# Designing a minibinder for a Cthe-2314-like HEPN domain

The target is a Cthe-2314-like HEPN domain-containing protein from Flavobacteriales.

Target sequence: MFEKFRLNKARKKVKKAINDNLISSQESIEQMSKILRDFNGYKYHKHDNFLNLCIFSDVVNIDLTIMLERIRLSERNSEKKLYARVLATVIIDYLENINTLIGRDCLKELTENKMSEFASEFKAINKKFSNFRKENEKQLRDIRNNTIAHKSKNALILTDKIENIDVEEIYNFGMQLQEYSTEFTNLSTKIIYYIVDYMKEGRKL

Starting binder: MLKKLIKKADKIVEEYEEYGDEEDYFEVWQIRLIALVIIRGGSTADFDEEEIEDAKKKLKELSEELKKIIKKLKKKK

Modelled complex:
């Protein structure tokens, strides 16, 4: 009885934290979208790649948070398998794009806008994404390509691929990716705050 | 507090578009960017209470500054 009460209290804390994360991420997307639309309307493009990456990251964080919650709350094996297949797809799609967005597009933009002091931190986070991709992309891509995007026409192969998904392993991949995404959110927020000060000093630039 | 700040920023932009010169919105942009810092920083472990409070102080200062600008623009129209 006492242990059940402690478990219920812990579950309420986790649910509240998840809800707060989702609300905050959605509010961030809404404000950043308004900022980017305003900048585009005034032909101010100095931060296009950085803000685009921030929005992309917030969208993925929402997807990760929802899928991780759905797997944890699922009681049926078929629900767990489905959510794990969707989560694997979210992860690999993000990994296939993020290295280019950080490494090529944003690093150049930071340097051109006198923000090169953040370059080493960007590179460090990008290396974490790259290493995670190298270790796991074959497995994740196999799941996406055979069970979501291009389901196998051989039904025995399709059912074998689904049944062989290690749900706990995919869940742990999602948790680790969310940790890296949080590191990016922290860094990008510091950069947003730096941009406020830069704009104040360079008002008419 | 955050909902109020976002709504204030949106209203300020609407008023500025009605009365102001559309070519220079730096004050509006700064307000939206600092609101974004508070949204993201308030939900992350890396921003402490001092950093969040500093951002709130800057937002209040920028808001007061923009209100003065809008008030002047209303008198011209």
């Amino acid at each position: 009885m006492f242990e059940k009460f402690r478990l219920n209290k812990a579950r309420k804390k986790v649910k509240k934290a998840i809800n707060d994360n989702l609300i905050s991420s959605q509010e961030s997307i809404e404000q950043m979208s308004k900022i980017l639309r305003d900048f585009n309307g005034y032909k101010y493009h100095k931060h296009d790649n950085f803000l685009n990456l921030c929005i992309f990251s917030d969208v993925v964080n929402i997807d990760l948070t929802i899928m991780l919650e759905r797997i944890r709350l699922s009681e049926r094996n078929s629900e767990k398998k489905l959510y794990a297949r969707v989560l694997a797809t979210v992860i690999i799609d993000y990994l296939e794009n993020i290295n280019t967005l950080i490494g090529r597009d944003c690093l150049k933009e930071l340097t051109e806008n006198k923000m090169s002091e953040f370059a080493s931190e960007f590179k460090a986070i990008n290396k974490k994404f790259s290493n995670f991709r190298k270790e796991n992309e074959k497995q994740l891509r196999d799941i996406r390509n055979n069970t979501i995007a291009h389901k196998s026409k051989n039904a025995l192969i399709l059912t074998d691929k689904i049944e062989n998904i290690d749900v706990e392993e995919i869940y742990n991949f999602g948790m680790q990716l969310q940790e890296y995404s949080t590191e990016f959110t922290n860094l990008s927020t510091k950069i947003i705050y730096y941009i406020v000060d830069y704009m104040k000093e360079g008002r008419k630039l | 507090m955050l909902k109020k700040l976002i709504k204030k920023a949106d209203k300020i932009v609407e008023e500025y578009e009605e009365y102001g010169d559309e070519e220079d919105y730096f004050e509006v942009w700064q307000i939206r960017l600092i609101a974004l810092v508070i949204i993201r920083g308030g939900s992350t472990a890396d921003f402490d209470e001092e950093e969040i409070e500093d951002a709130k102080k800057k937002l209040k200062e920028l808001s007061e500054e923009l209100k003065k600008i809008i008030k002047k623009l209303k008198k011209k129209k």

All structures and binding effects described here are inferred by computation, not observed in experiments.

## The binder's second helix and its neighbors

What happens with F26D, in the binder's second helix?

The predicted effect is negative. F26 rests against the target's M199 and R203, whereas aspartate leaves M199 and only grazes R203. A broad nonpolar surface seems to matter more here than a charge opposite to arginine's. The starting design remains the baseline.

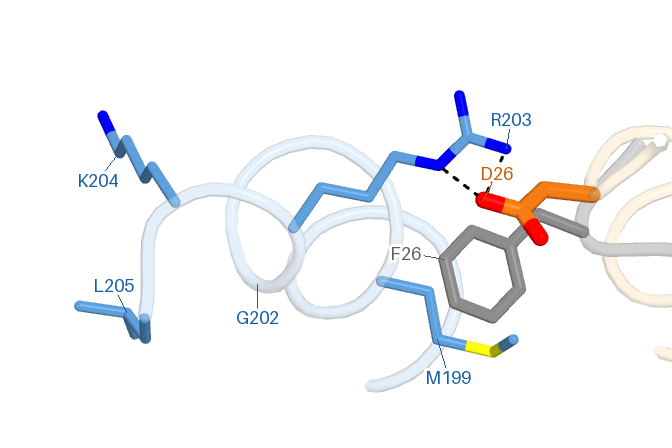
F26D near the target's M199 and R203, with the old side chain gray, the new one orange and target residues blue. Each close-up shows one of several predicted models, with close polar atoms joined by dashes; the text goes by what most predictions agree on, which may be fewer bonds.

How does D10L+Q30H+R40K compare?

It scores below the baseline. In the first helix, L10 trades a salt bridge with the target's K34 for packing on Q31. H30 keeps a hydrogen bond to the backbone of target V196. K40 still pairs with target D58 but loses arginine's hydrogen bonds to S188 and T189, a plausible cost that this step cannot isolate.

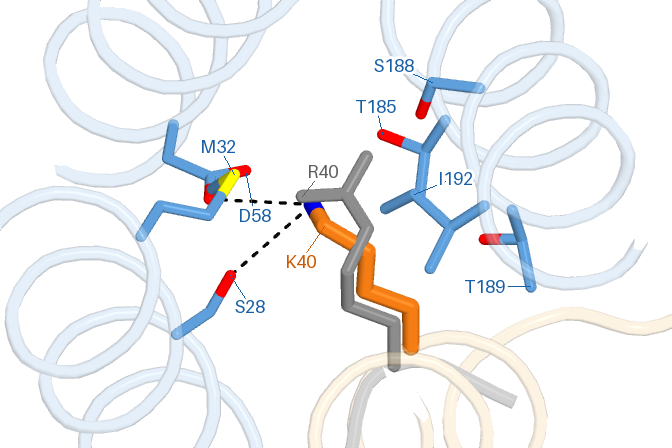
R40K among the target's S28, D58, S188 and T189.

What about L2H+D10G+F26Y?

This combination is expected to reduce affinity. Neither residue at position 2 holds a steady target contact. G10 gives up the salt bridge to target K34, and glycine tends to destabilize helices. Y26 stays on target M199 but shifts from R203 to K204. Any of the edits could contribute.

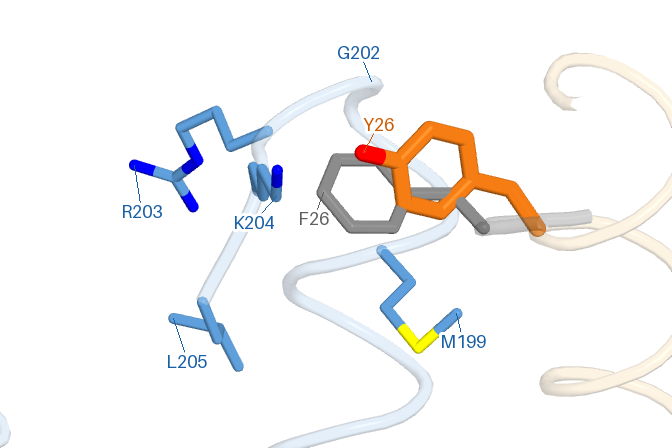
F26Y beside the target's M199, R203 and K204.

Where does D10Q+Y25V+R40N leave the design?

It is far less likely to bind, by the model. No reliable bound arrangement emerges, so only the old contacts offer clues. The edits remove both charges that pair with the target's K34 and D58, along with the ring lying against its Y42. Asparagine is probably too short to reproduce R40's hydrogen bonds.

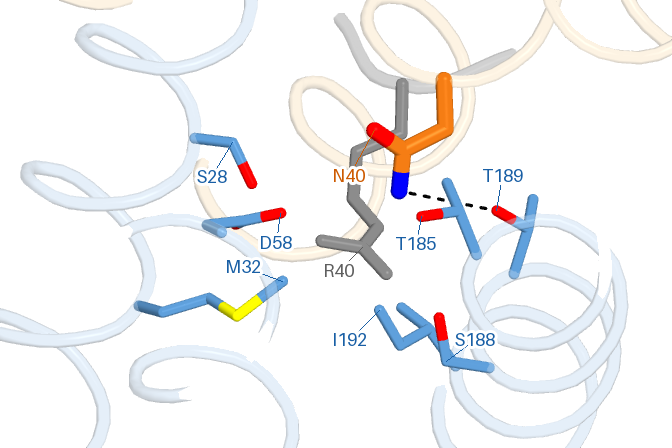
R40N with the target's S28, D58, S188 and T189.

What follows from E22F+R32A+I39F?

The predicted effect is strongly negative, and the binder's placement is again uncertain. E22, in a loop, only brushes target Y42. R32, however, lies along the target's K34 and I35 and pairs with D38, which alanine cannot do. I39 sits against target S24 and E27, where a ring might be too bulky.

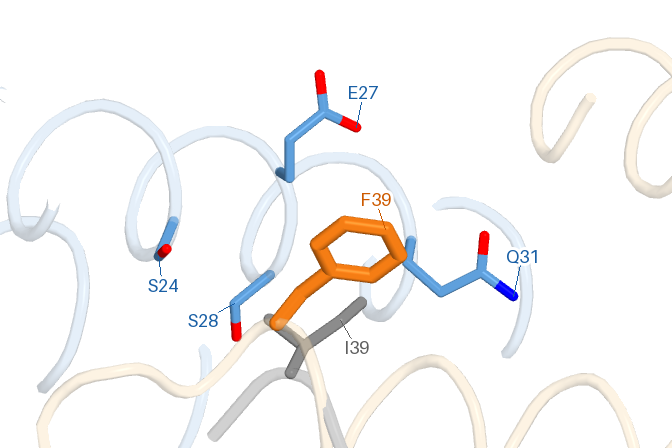
I39F near the target's S24, E27 and S28.

What does I34M do on its own?

It is expected to enhance affinity. Isoleucine contacts the target's Y193, while the longer, flexible methionine reaches V196 too, probably covering this hydrophobic patch better. Elsewhere, the binder's backbone gains a hydrogen bond from A45 to target N186 and loses one from A55 to target Y193. I34M enters the baseline.

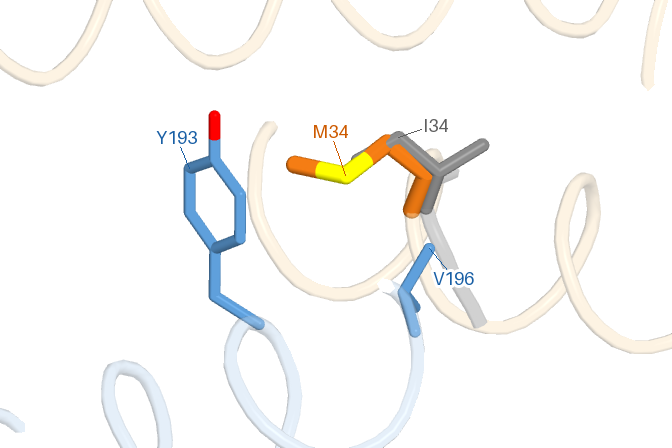
I34M beside the target's Y193 and V196.

How does E17D+R32L+A45S fare?

It scores far below the new baseline, with no trustworthy pose to inspect. E17 has little contact to lose, but R32 lies against the target's K34 and I35, and A45 against T185 and T189. Both combinations that replace R32 fare very poorly, which suggests a role for arginine without proving it.

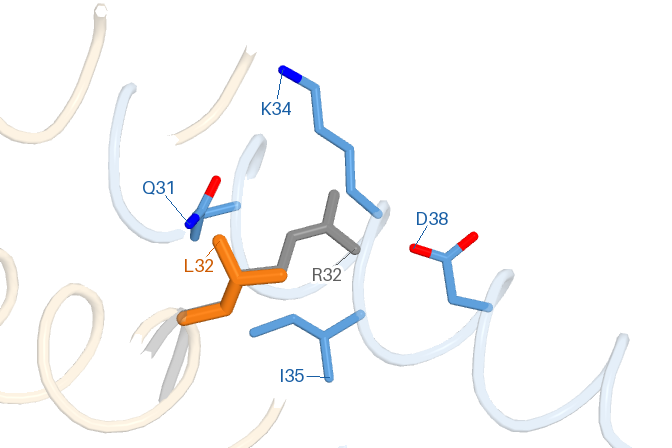
R32L near the target's K34, I35 and D38.

## The surface around target S28, M32 and I192

What is the effect of E23D+L36E+T44F?

The design is less likely to bind, by the model. Binder position 23 stays at the fringe of target R203, and F44 settles against target S24, S25 and T185. E36 gains a hydrogen bond to target S28 but loses leucine's contact with I192. A charge beside the target's nonpolar M32 may be costly.

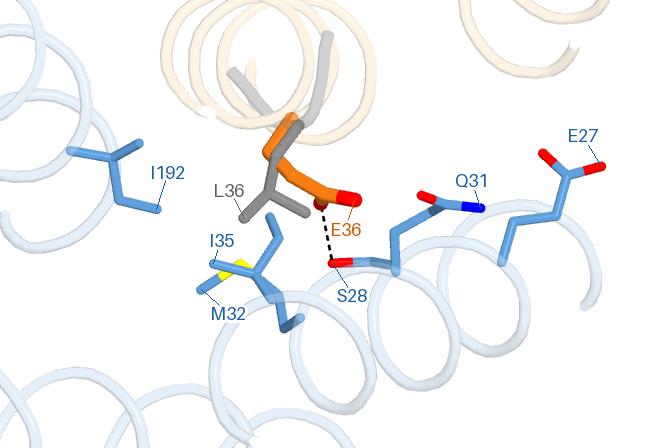
L36E among the target's S28, M32 and I192.

What does R40K do by itself?

It is expected to reduce affinity sharply. Lysine preserves the salt bridge to target D58 and the hydrogen bond to S28, but loses the bonds to S188 and T189 and the packing on M32. Positive charge alone appears insufficient: arginine's guanidinium group can donate hydrogen bonds across a wider span.

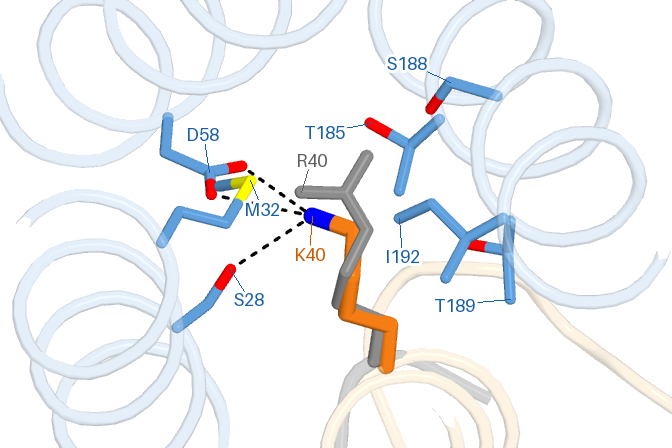
R40K with the target's S28, M32, D58, S188 and T189.

## Target D38 and D197, and the surface between them

How does Y25R+K58Y compare with the baseline?

It scores above it. The binder's Y25 by now only skims target Y42, whereas R25 lies against it and forms a salt bridge with D38. Binder W29 also gains a hydrogen bond to that aspartate.

In the third helix, Y58 exchanges lysine's salt bridge with target D197 for a hydrogen bond, and its ring extends the packing from Y193 to V196 and D197. Either edit may supply the gain, which comes despite lost contacts at binder I6 and D10. Both are carried forward.

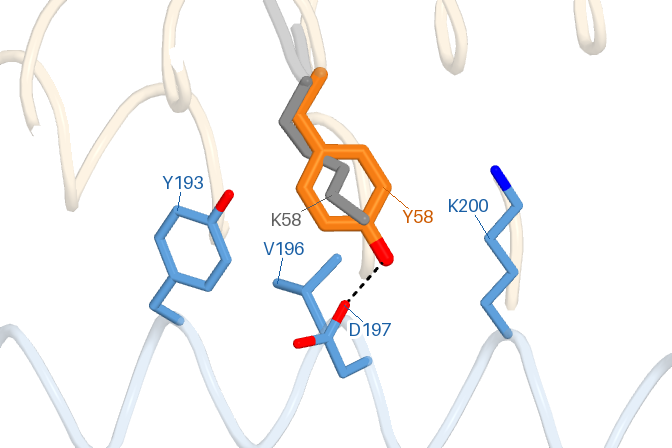
K58Y beside the target's Y193, V196 and D197.

What happens when L36D is made alone?

The predicted effect is large and negative. Like glutamate earlier, aspartate hydrogen-bonds to the target's S28 and loses I192. One polar bond probably cannot repay the loss of hydrophobic packing and the cost of drawing a carboxylate away from water beside target M32.

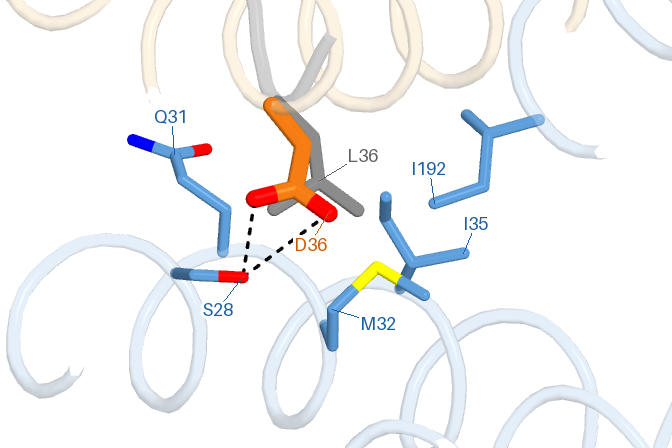
L36D among the target's S28, M32 and I192.

And L36Y+V37F+D46I?

This design is much less likely to bind, by the model. The edited residues' own contacts do not explain why. Y36 keeps leucine's partners, reaches target C54 and hydrogen-bonds to D58. F37 retains valine's contacts with target T189, I192 and Y193, and I46 meets target N186. However, binder R40 loses its hold on target S28, so the larger rings may be crowding it.

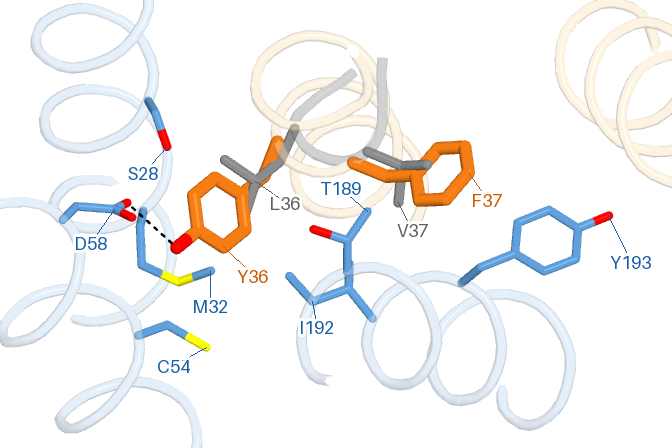
L36Y+V37F with the target's S28, M32, D58, T189, I192 and Y193.

## The loop after the second helix, and the helix's flanks

What does A45P do in the binder's loop?

It scores below the baseline. Alanine nestles against the target's T185 and T189 and makes a backbone hydrogen bond to N186. Proline loses all of these and only grazes T182. Its ring restricts the backbone and leaves no amide hydrogen, either of which could upset the loop's fit.

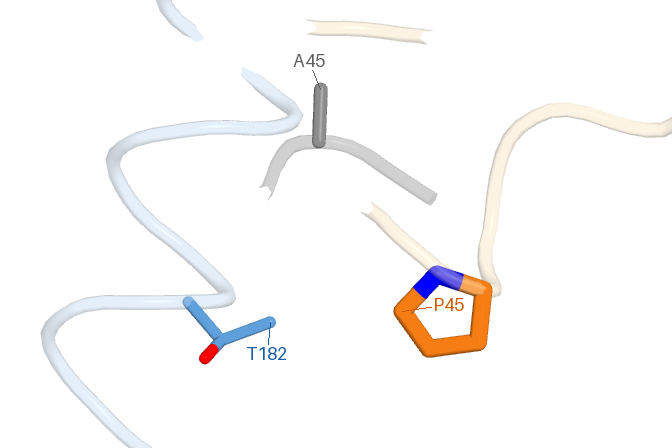
A45P near the target's T182, with the old binder laid onto the new pose.

What comes of E27V+F47T?

The pair is expected to reduce affinity. Valine cannot keep binder E27's salt bridge to target R203, although binder E65 picks one up. In the loop, F47 lies over target T189 and K190, while the smaller threonine finds no lasting contact. Both losses are plausible causes.

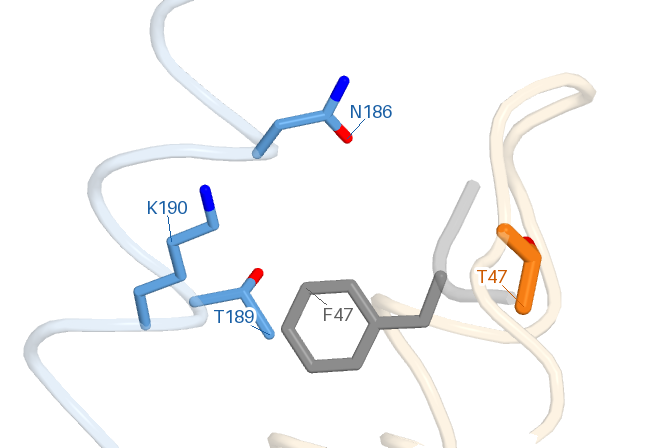
F47T near the target's N186, T189 and K190.

Where does Q30E+A35Q+D46E stand?

The predicted effect is positive. E30 keeps glutamine's packing on the target's V196 and M199, and adds a salt bridge to R203 and a hydrogen bond to the K200 backbone. An acid plausibly suits this basic patch. Q35 hydrogen-bonds to target Q31, where alanine made no steady contact, and E46 reaches target T182. Their shares cannot be separated, and all three join the baseline.

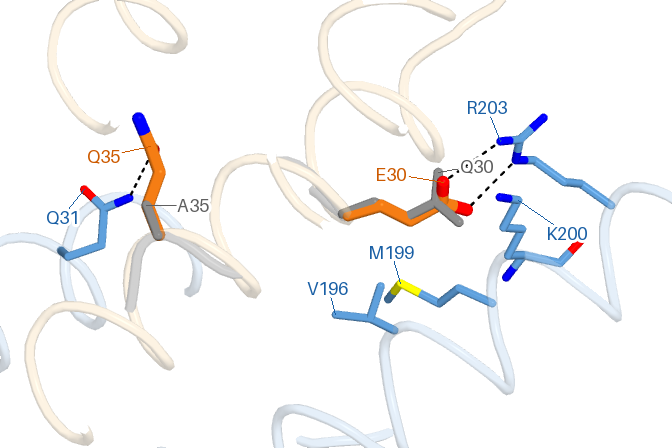
Q30E+A35Q with the target's Q31, V196, M199, K200 and R203.

What is the result of E22L+E27Y?

It scores below the baseline, and the edits are dropped. L22 contacts target Y42, as glutamate does. Y27 still lies against target R203, but a hydrogen bond replaces the salt bridge, and binder E30 loses its contacts with target K200. Valine and tyrosine at position 27 both accompany a decline, consistent with a preference for an acid, though neither is tested alone.

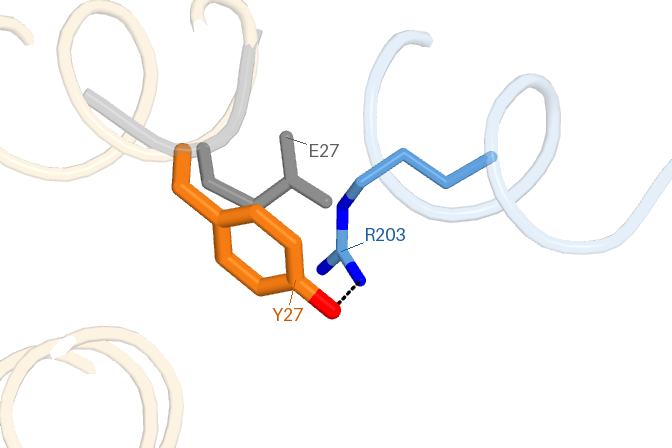
E27Y beside the target's R203.

## What this target wants from a binder

The best design carries Y25R+Q30E+I34M+A35Q+D46E+K58Y. It scores far above the starting binder, and its interface is predicted with confidence.

Final binder: MLKKLIKKADKIVEEYEEYGDEEDRFEVWEIRLMQLVIIRGGSTAEFDEEEIEDAKKYLKELSEELKKIIKKLKKKK

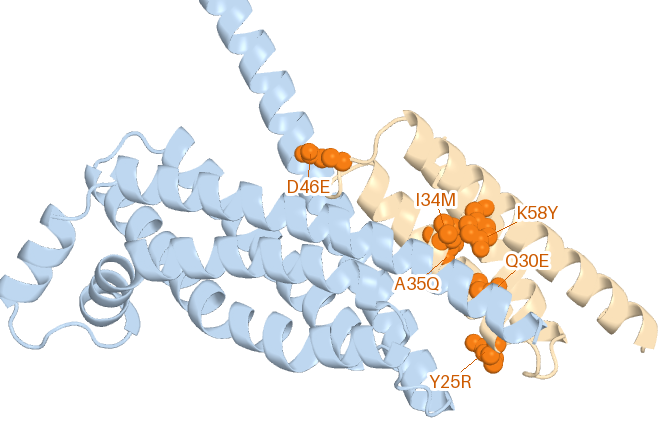
The whole final complex, with the target pale blue, the binder pale orange and the side chains that differ from the start as orange spheres.

The predictions favor a second helix with a hydrophobic face and well-placed charges. Single edits give the clearest evidence: arginine at binder position 40 for the target's S28, D58, S188 and T189, leucine at 36 for M32 and I192, methionine at 34 for Y193 and V196, and phenylalanine at 26 for M199. They also favor alanine over proline at 45. Binder W29 and L33 contribute much of the remaining packing but are never varied.

Combined edits suggest, less firmly, acids at binder positions 27 and 30 facing target R203, and arginine at 25 facing D38. They also support tyrosine at 58 over target Y193 and V196, and keeping binder R32 and F47.

The predictions argue against acids at binder positions 26 and 36, shorter substitutes for R40, proline at 45 and, more tentatively, large rings at 36 and 37 together. They tend to favor new polar contacts that leave the hydrophobic packing intact.